# An antibody Fv against a Psathyrellaceae integrase zinc-binding domain-containing protein

This site mixes aromatic and aliphatic side chains with acids, amides and arginines, spread over helices and loops. A binder has to cover the nonpolar patches while leaving the polar groups a partner or access to water. The target is an integrase zinc-binding domain-containing protein from Psathyrellaceae, and the sequence may be just one domain of it.

Target: MMDKFLGPNTHEASAHNHFVENWYNWHTDHPHLDEALLSGCASYRAFQRYLSGDDIYLLPRNKFELESILRRYAHDAIHNAISQSRSPLQTGGYRRICHHAEQSIRDVLATDNNTQILLGLHRRNTTSTKASSPRKPSSTDRSIATT

Starting Fv: VH: EVQLVQSGPELKKPGASVKVSCKASGYTFTNYLMNWVRQAPGQGLEWMGWINTKTGEPTYADDFKGRFVFSLDTSVSTAYLQISSLKAEDTAVYYCERLGKNSNWGQGTLVTVSS VL: DIQVTQSPSSLSASVGDRVTITCITSTDADFFLNWYQQKPGKVPKLLISGGDLLKPGVPSRFSGSGSGTDFTLTISSLQPEDVATYYCLQMYKDSWTFGQGTKVEIK

This is the structural model for those sequences.
């Protein structure tokens, strides 16, 4: 559940809500991409994507692998948002956004037993070994069956 | 309170032109793009495009490049849709939509094209 | 070309049933998918932003989920006032696309 990791009072949850409600109007309001909003949104999206479990190819076995998956998900969200936005980045903005999103991820993983909860999250329906049924690979390939 | 009030229904012959207006109130007009959406009788929603209300730059869906023109008069917070060389298949309800934190729709303008 | 396919095209269910509508996009929608409700004779109403953000005033029986190219709108307990056509909207760059709609009726 997202509220356990990034509840509604967090910057990341607020940033996510603001972004999804307003991104298409940023050309009319925002001369540059808002770095704090985007980094918070990207961290929120990373955990949301991980919790869904829909595109985890190989379940993480430790904190390093878990953080690596979440970092990749955050970078995907950042790239998607930049590609959709009509507002330019400020100089050095991409690196700062990535850094802050990664820091947010590390902070969540360092809180309580969150790392242990997340490592165990998707293992209930398998015997949770490397040979168990992995989820589909995470990919930017958008080939979808048409109807 | 955000309101979008569209001009009334139009009955036109093929080959004519029509201009639908969408007057906005209750918010800063130039801070939100304006969508145009078509719905033919008994059919689904069809995104036609938007206009950037700060710059006046339109973006059209591929099927609406040509006879369809979006425009603005920011002095009266009004967006316009003009359709030239009307065809029978242009018969539809035309909506304006302000998409922001919430979505606000005009009441729709029925354009009927018949010989 | 960008395609947005809803399933089913129509459905009929009893009051209290769980209803699931899917929206499959040909390109990654990510945050950029909205759900709309259009009741008969009414203008469309935004229910859900960004795949999962429930708009104020929308009953909590509505929920959205999904990511990437697969999105779901769920009505946990169908009510008579939920009779409507439901649309997803993918907002991909400068090319936005509605799904064809799902008509929901009461048996």
């Amino acid at each position: 559940m997202m509220d356990k990791f990034l509840g509604p009072n967090t910057h990341e949850a607020s940033a996510h809500n603001h972004f999804v409600e307003n991104w298409y109007n940023w050309h009319t309001d925002h001369p540059h991409l808002d770095e704090a909003l985007l980094s918070g949104c990207a961290s929120y999206r990373a955990f949301q994507r991980y919790l869904s479990g829909d595109d985890i190819y190989l379940l993480p076995r430790n904190k390093f692998e878990l953080e690596s998956i979440l970092r990749r998900y955050a970078h995907d969200a950042i790239h998607n948002a930049i590609s959709q936005s009509r507002s330019p980045l400020q100089t050095g903005g991409y690196r700062r956004i990535c850094h802050h999103a990664e820091q947010s991820i590390r902070d969540v993983l360092a809180t309580d037993n969150n790392t242990q909860i997340l490592l165990g999250l998707h293992r209930r329906n398998t015997t949770s070994t490397k040979a168990s049924s992995p989820r589909k690979p995470s990919s930017t390939d958008r080939s979808i069956a048409t109807t | 309170e955000v309101q979008l009030v569209q001009s009334g229904p139009e009955l036109k012959k093929p080959g004519a032109s029509v201009k639908v207006s969408c007057k906005a109130s209750g918010y800063t007009f130039t801070n939100y793009l304006m969508n145009w959406v078509r719905q033919a009788p008994g059919q689904g929603l069809e995104w036609m495009g938007w206009i950037n209300t700060k710059t006046g730059e339109p973006t059209y869906a591929d099927d609406f490049k040509g006879r369809f023109v979006f425009s603005l008069d920011t002095s009266v917070s009004t967006a316009y849709l003009q359709i030239s060389s009307l065809k029978a298949e242009d018969t539809a309800v035309y909506y304006c939509e302000r998409l922001g934190k919430n979505s606000n729709w005009g009441q729709g303008t029925l354009v009927t094209v018949s010989s | 070309d960008i395609q947005v396919t809803q399933s089913p095209s129509s459905l009929s269910a009893s009051v209290g049933d769980r209803v699931t509508i899917t929206c499959i996009t040909s390109t990654d929608a990510d945050f950029f998918l909205n759900w709309y409700q259009q009741k008969p004779g009414k203008v469309p109403k935004l229910l859900i932003s960004g795949g999962d953000l429930l708009k104020p005033g929308v009953p909590s029986r509505f929920s959205g989920s999904g990511s990437g190219t697969d999105f779901t709108l769920t009505i946990s307990s169908l009510q008579p006032e939920d009779v409507a056509t439901y649309y997803c909207l993918q907002m991909y760059k400068d090319s936005w696309t509605f799904g064809q709609g799902t008509k929901v009726e009461i048996k």

All structures and outcomes here are model predictions, plausible but untested by experiment. Numbering is sequential along each chain, rather than by an antibody scheme. Binder residues carry VH or VL, and residues without a prefix belong to the target.

## CDR-H1, CDR-L1 and CDR-L2

Step 1 is VH N31D, at a CDR-H1 asparagine whose backbone hydrogen-bonds to T28. The modelled interaction is essentially unchanged. The aspartate sits near the like charge of D29, while VH K54 gains a salt bridge to D29, so the two effects may cancel. The starting design stays.

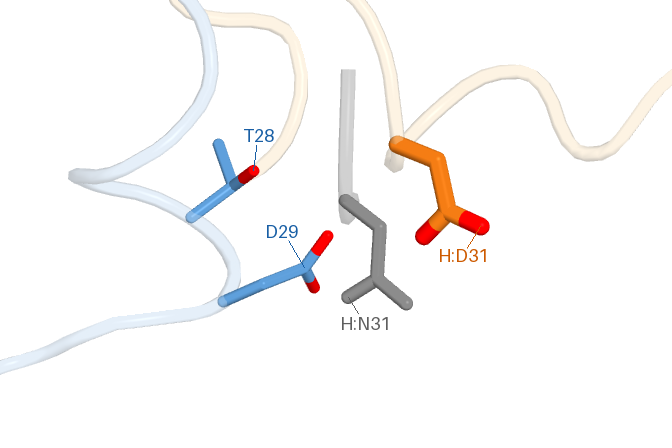
VH N31D near T28 and D29, with the old side chain gray, the new one orange and target residues blue. These views use one predicted model apiece and draw its polar contacts as dashes; only those that persist from model to model count as bonds in the text.

Step 2 pairs VH L33P with VL G50T. The leucine rests against Y24 and hydrogen-bonds to N25 through its backbone, while the CDR-L2 glycine grazes V20. The variant is expected to be a much weaker binder. The model cannot place it reliably. Proline lacks a backbone NH and threonine adds bulk, so either could be responsible.

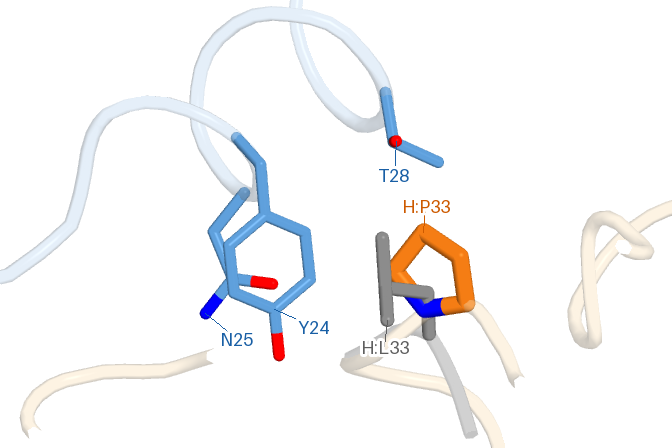
VH L33P with Y24, N25 and T28.

In step 3, VL F32Y adds a hydroxyl to a CDR-L1 ring that contacts F19, W23, N80 and Q84. This is expected to make little difference. Tyrosine keeps all these partners but N80, and its hydroxyl finds no hydrogen bond on the target. It is not carried forward.

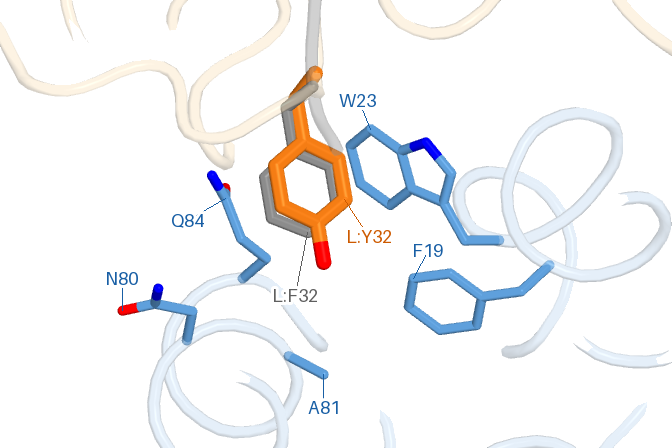
VL F32Y among F19, W23, N80, A81 and Q84.

Step 4, VL F32I, replaces that same ring with a branched aliphatic side chain. Predicted binding again holds level, and phenylalanine stays. Isoleucine reaches only W23 and Q84, and the pose shifts. VL D30 loses its salt bridge to R45, but new hydrogen bonds to Q84 and H16 may compensate.

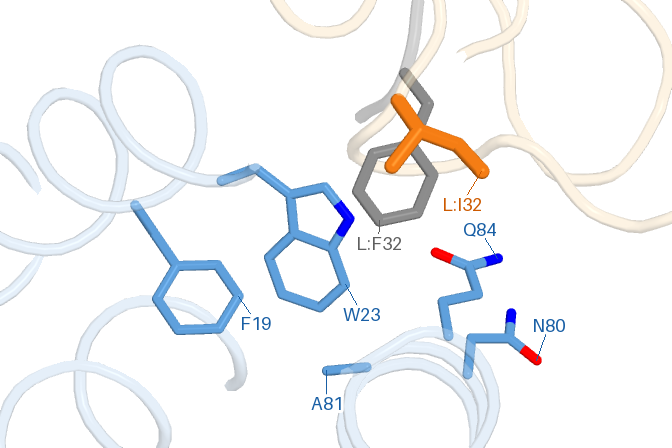
VL F32I beside F19, W23, N80, A81 and Q84.

Step 5 combines VH L33A, shortening the leucine against Y24, with VL L53M, at a CDR-L2 leucine lying across N17, V20 and E21. The pair is far less likely to bind, by the model. No dependable pose emerges. Either leucine may supply a needed shape, but their roles cannot be separated.

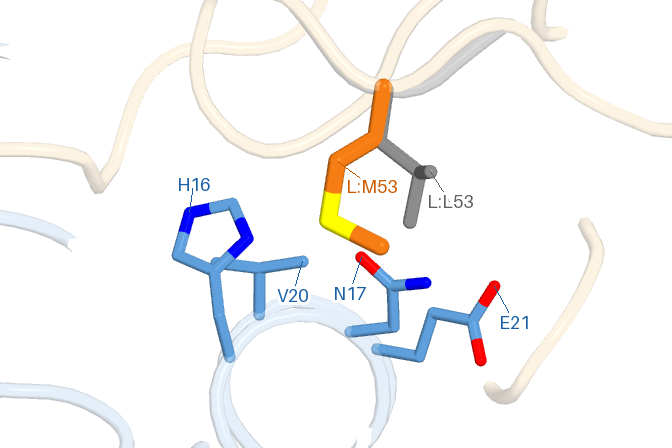
VL L53M, laid onto the earlier design's pose, with H16, N17, V20 and E21.

Step 6 brings together VH Y32E, at a tyrosine touching N25, and VL F32V, at the ring beside F19 and W23. The modelled interaction is about as strong as before, so neither is adopted. Glutamate only brushes N25, and valine keeps W23 and Q84. The pose shifts, and VL F31 now reaches W23, perhaps making up for lost contacts.

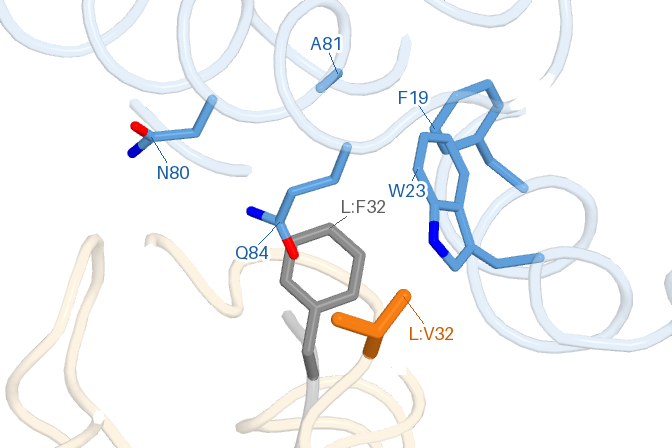
VL F32V with F19, W23, N80, A81 and Q84.

Step 7 makes VH N31T, where the backbone bonds to T28, and VL L53Q, at the leucine over N17, V20 and E21. Together they are expected to hurt badly. The binder's placement becomes uncertain. Since VH position 31 tolerated aspartate, suspicion leans toward the polar glutamine over V20, though it is not tested alone.

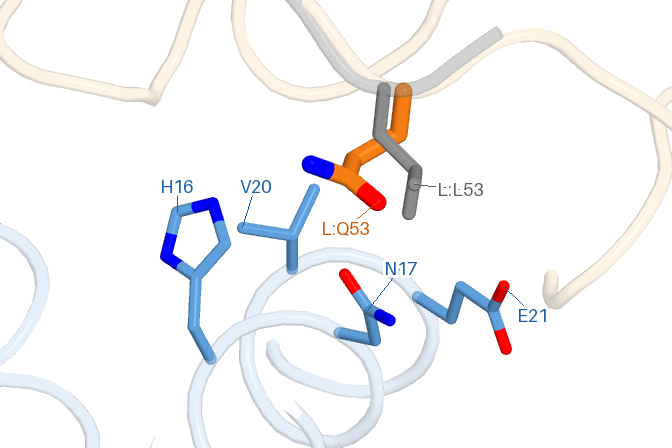
VL L53Q near H16, N17, V20 and E21.

## CDR-L3 and the rim of the site

Step 8 joins VH T30V, at a threonine that skims T28, with VL D94S, at a CDR-L3 aspartate salt-bridged to R86. The modelled interaction gets weaker. There is no trustworthy pose to inspect. Losing the charge opposite R86 is a plausible cause, but the valine may contribute.

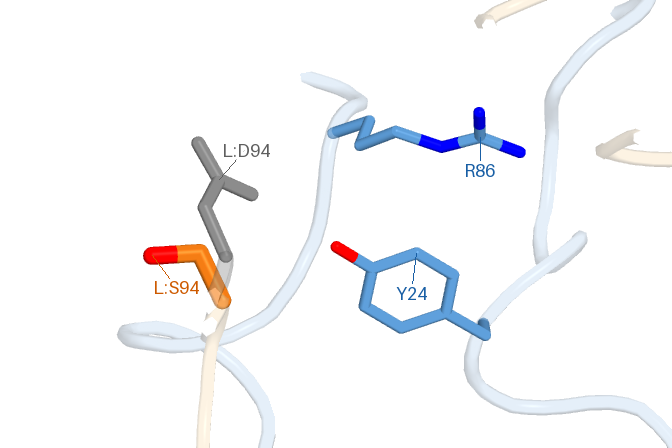
VL D94S with Y24 and R86.

Step 9 tries VL T27V, which has no lasting target contact, alongside VL M91G, which removes a CDR-L3 side chain resting on W23. A weaker binder is expected. Valine stays clear of the target, glycine hardly reaches W23 or Q84, and VH G100 loses its backbone bond to Y24. Uncovering W23 is the likelier cost.

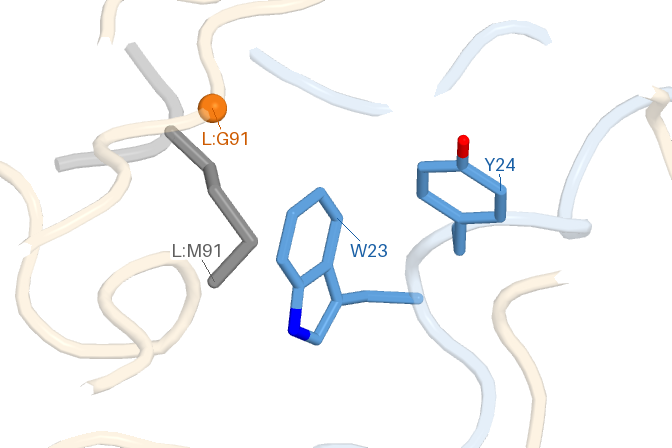
VL M91G beside W23 and Y24.

Step 10 consists of VH N31G, at the backbone partner of T28, and VH T59D, at a CDR-H2 threonine just within reach of R86. By the model, this design is less likely to bind. Glycine makes only glancing contacts, aspartate forms no lasting pair with R86, and VL L53 slips off V20. A looser CDR-H1 is one possible reason.

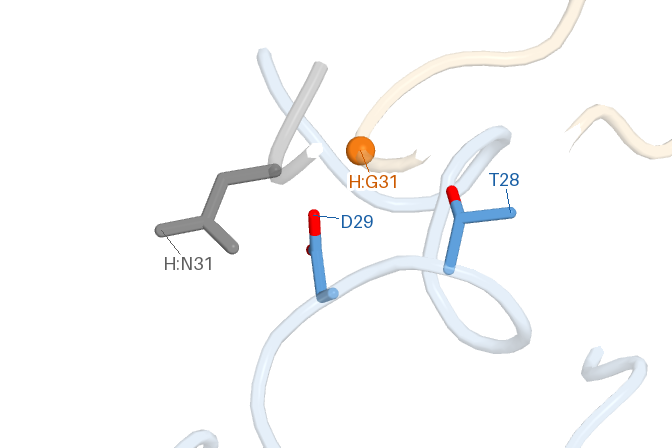
VH N31G near T28 and D29.

In step 11, VL T27S trims a threonine that has no steady partner on the target. It is expected neither to help nor to hurt. Serine also stays out of contact, while VL K93 trades a hydrogen bond to Q84 for one to the S83 backbone. The starting design remains the best design so far.

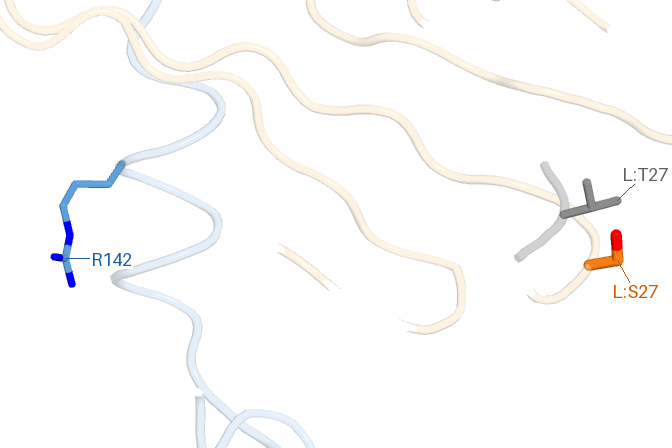
VL T27S, with R142 drawn.

## CDR-H2 and CDR-L2

Step 12 couples VH W50H, shrinking a ring that lies against R86, with VL G50Y, at the glycine close to V20. The modelled interaction gets much weaker. No convincing complex forms. Both replacements of VL G50 accompany large losses, suggesting little room there, although each comes with a second substitution.

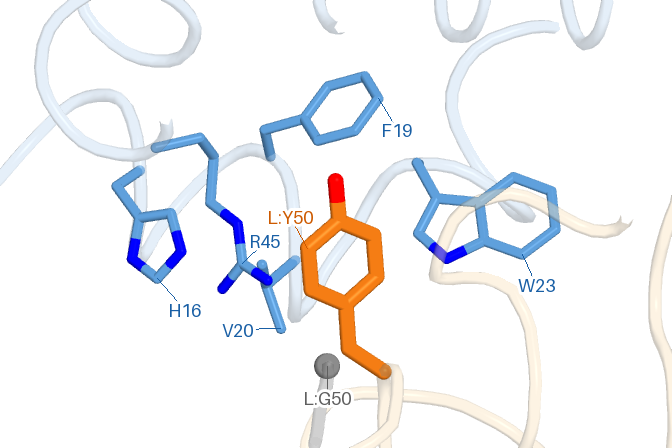
VL G50Y among H16, F19, V20, W23 and R45.

Step 13 is VL D52T, at a CDR-L2 aspartate that hydrogen-bonds to Q48. This is expected to be a much stronger binder, and it becomes the best design so far. Threonine keeps the hydrogen bond and also nestles against Q48. Framework residue VL S67 meets R49, and the VL M91 backbone bonds to Q84. A neutral hydroxyl probably costs less to desolvate than a carboxylate, and the methyl adds contact surface.

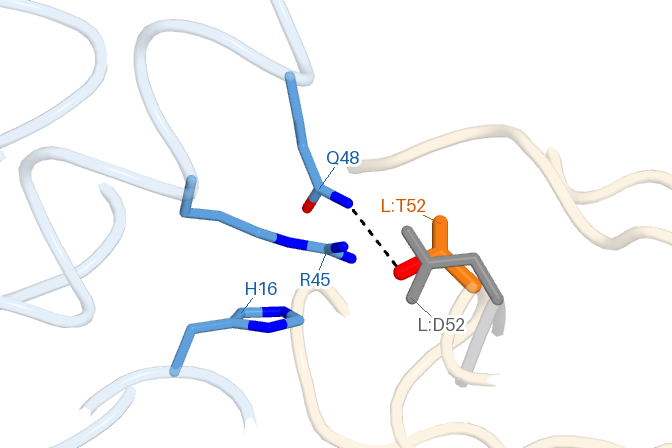
VL D52T with H16, R45 and Q48.

## CDR-L1 and CDR-L3

Step 14 adds VL M91S to the VL T52 design, where the methionine touches W23 and its backbone bonds to Q84. The substitution is expected to hurt severely and is dropped. Serine still touches W23, but the Q84 bond goes, as do the hydrogen bonds from VL D28 and VL D30 to N80. Taken with the glycine variant, this suggests that methionine's nonpolar bulk helps seat the neighbouring loops.

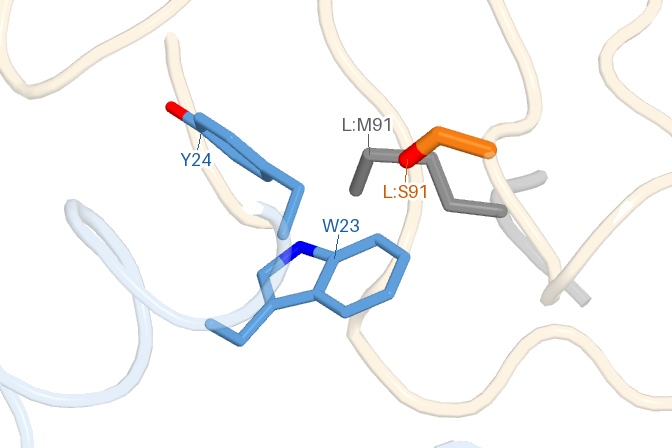
VL M91S next to W23 and Y24.

Step 15 combines VL D30V and VL Y92S. The aspartate forms a salt bridge with R45 and a hydrogen bond with N80, while the tyrosine grazes Q84. The modelled interaction gets stronger, and both substitutions enter the best design so far. Valine lies against R45 and N80, serine lightly touches W23 and Q84, and VL M91 extends to Y24, although two VH backbone bonds to N25 disappear. Packing may serve better here than a salt bridge competing with water, but neither substitution can take sole credit.

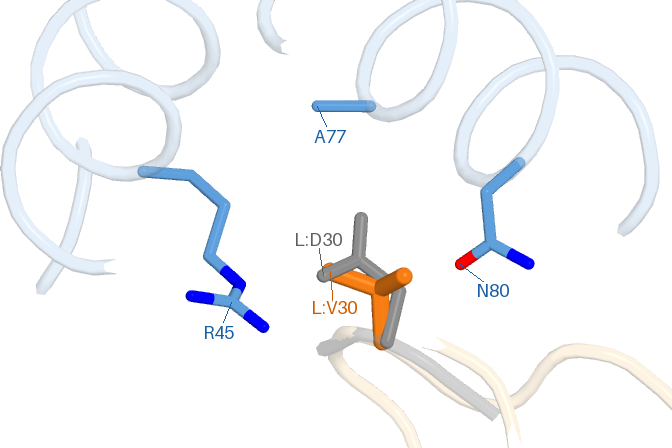
VL D30V with R45, A77 and N80.

Step 16 introduces VL F31H and VL F32H. The first ring sits among F19, C41, R45, A77 and A81, and the second meets F19, W23, N80 and Q84. The result is far less likely to bind, by the model, and is set aside. The pose shifts, VL H31 touches only H16 and R45, and VL V30 loses its contacts, while VL H32 hydrogen-bonds to W23 and N80. Histidine is probably too polar for the largely nonpolar pocket at VL position 31. VL position 32 has tolerated other changes, though never a histidine tested alone.

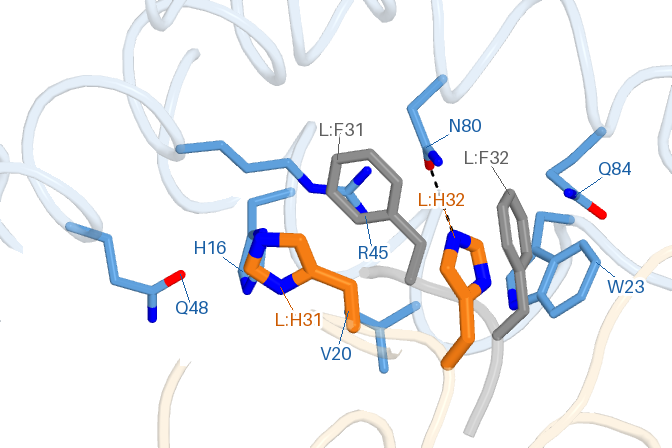
VL F31H and VL F32H with H16, V20, W23, R45, Q48, N80 and Q84.

Step 17 is VL K93Y, at a lysine that hydrogen-bonds to the S83 backbone and both touches and bonds to Q84. The variant is expected to be a weaker binder, so lysine stays. Tyrosine keeps Q84 and adds a backbone bond to R86, and the VH bonds to N25 return, but the S83 bond is lost. That bond may matter, though the contacts do not fully explain the result.

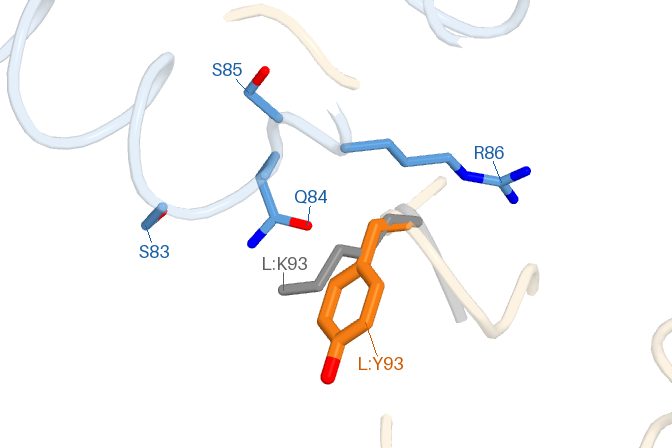
VL K93Y beside S83, Q84, S85 and R86.

## The whole interface

The best design overall carries VL D30V, VL D52T and VL Y92S. It is expected to be a much stronger binder than the start, and the model is confident of its interface.

Final Fv: VH: EVQLVQSGPELKKPGASVKVSCKASGYTFTNYLMNWVRQAPGQGLEWMGWINTKTGEPTYADDFKGRFVFSLDTSVSTAYLQISSLKAEDTAVYYCERLGKNSNWGQGTLVTVSS VL: DIQVTQSPSSLSASVGDRVTITCITSTDAVFFLNWYQQKPGKVPKLLISGGTLLKPGVPSRFSGSGSGTDFTLTISSLQPEDVATYYCLQMSKDSWTFGQGTKVEIK

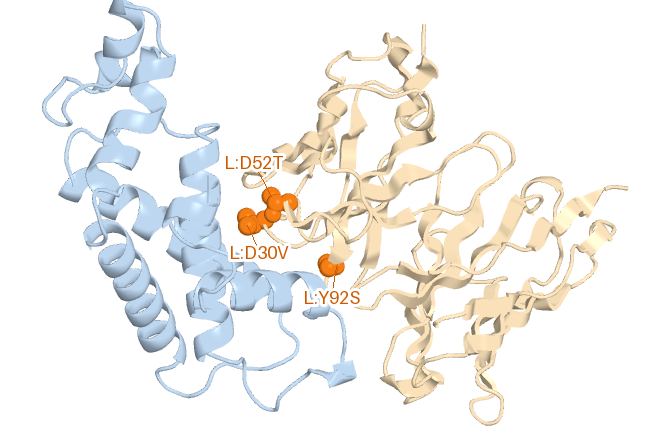
The final complex, with the target pale blue, the binder pale orange and side chains that differ from the start as orange spheres.

The predictions favor a nonpolar core, with VL F31 in the pocket around F19, C41, A77 and A81, and the long side chain of VL M91 over W23 and Y24. VL position 32 is more forgiving, accepting tyrosine or isoleucine with little change. VH L99 and the VH G100 backbone engage Y24, and VL K55 pairs with E21.

Around this core, the model favors small neutral residues in place of two aspartates. Threonine at VL position 52 both bonds to and touches Q48, and is the clearest gain. Valine at VL position 30 covers R45 and N80, and is supported only together with VL S92. Lysine is preferred to tyrosine at VL position 93, beside the S83 backbone.

The predictions argue against shrinking VL M91 or making both CDR-L1 phenylalanines polar. On the less certain evidence of paired substitutions, they also favor leaving VH L33, VL L53, VL G50 and VL D94 as they are.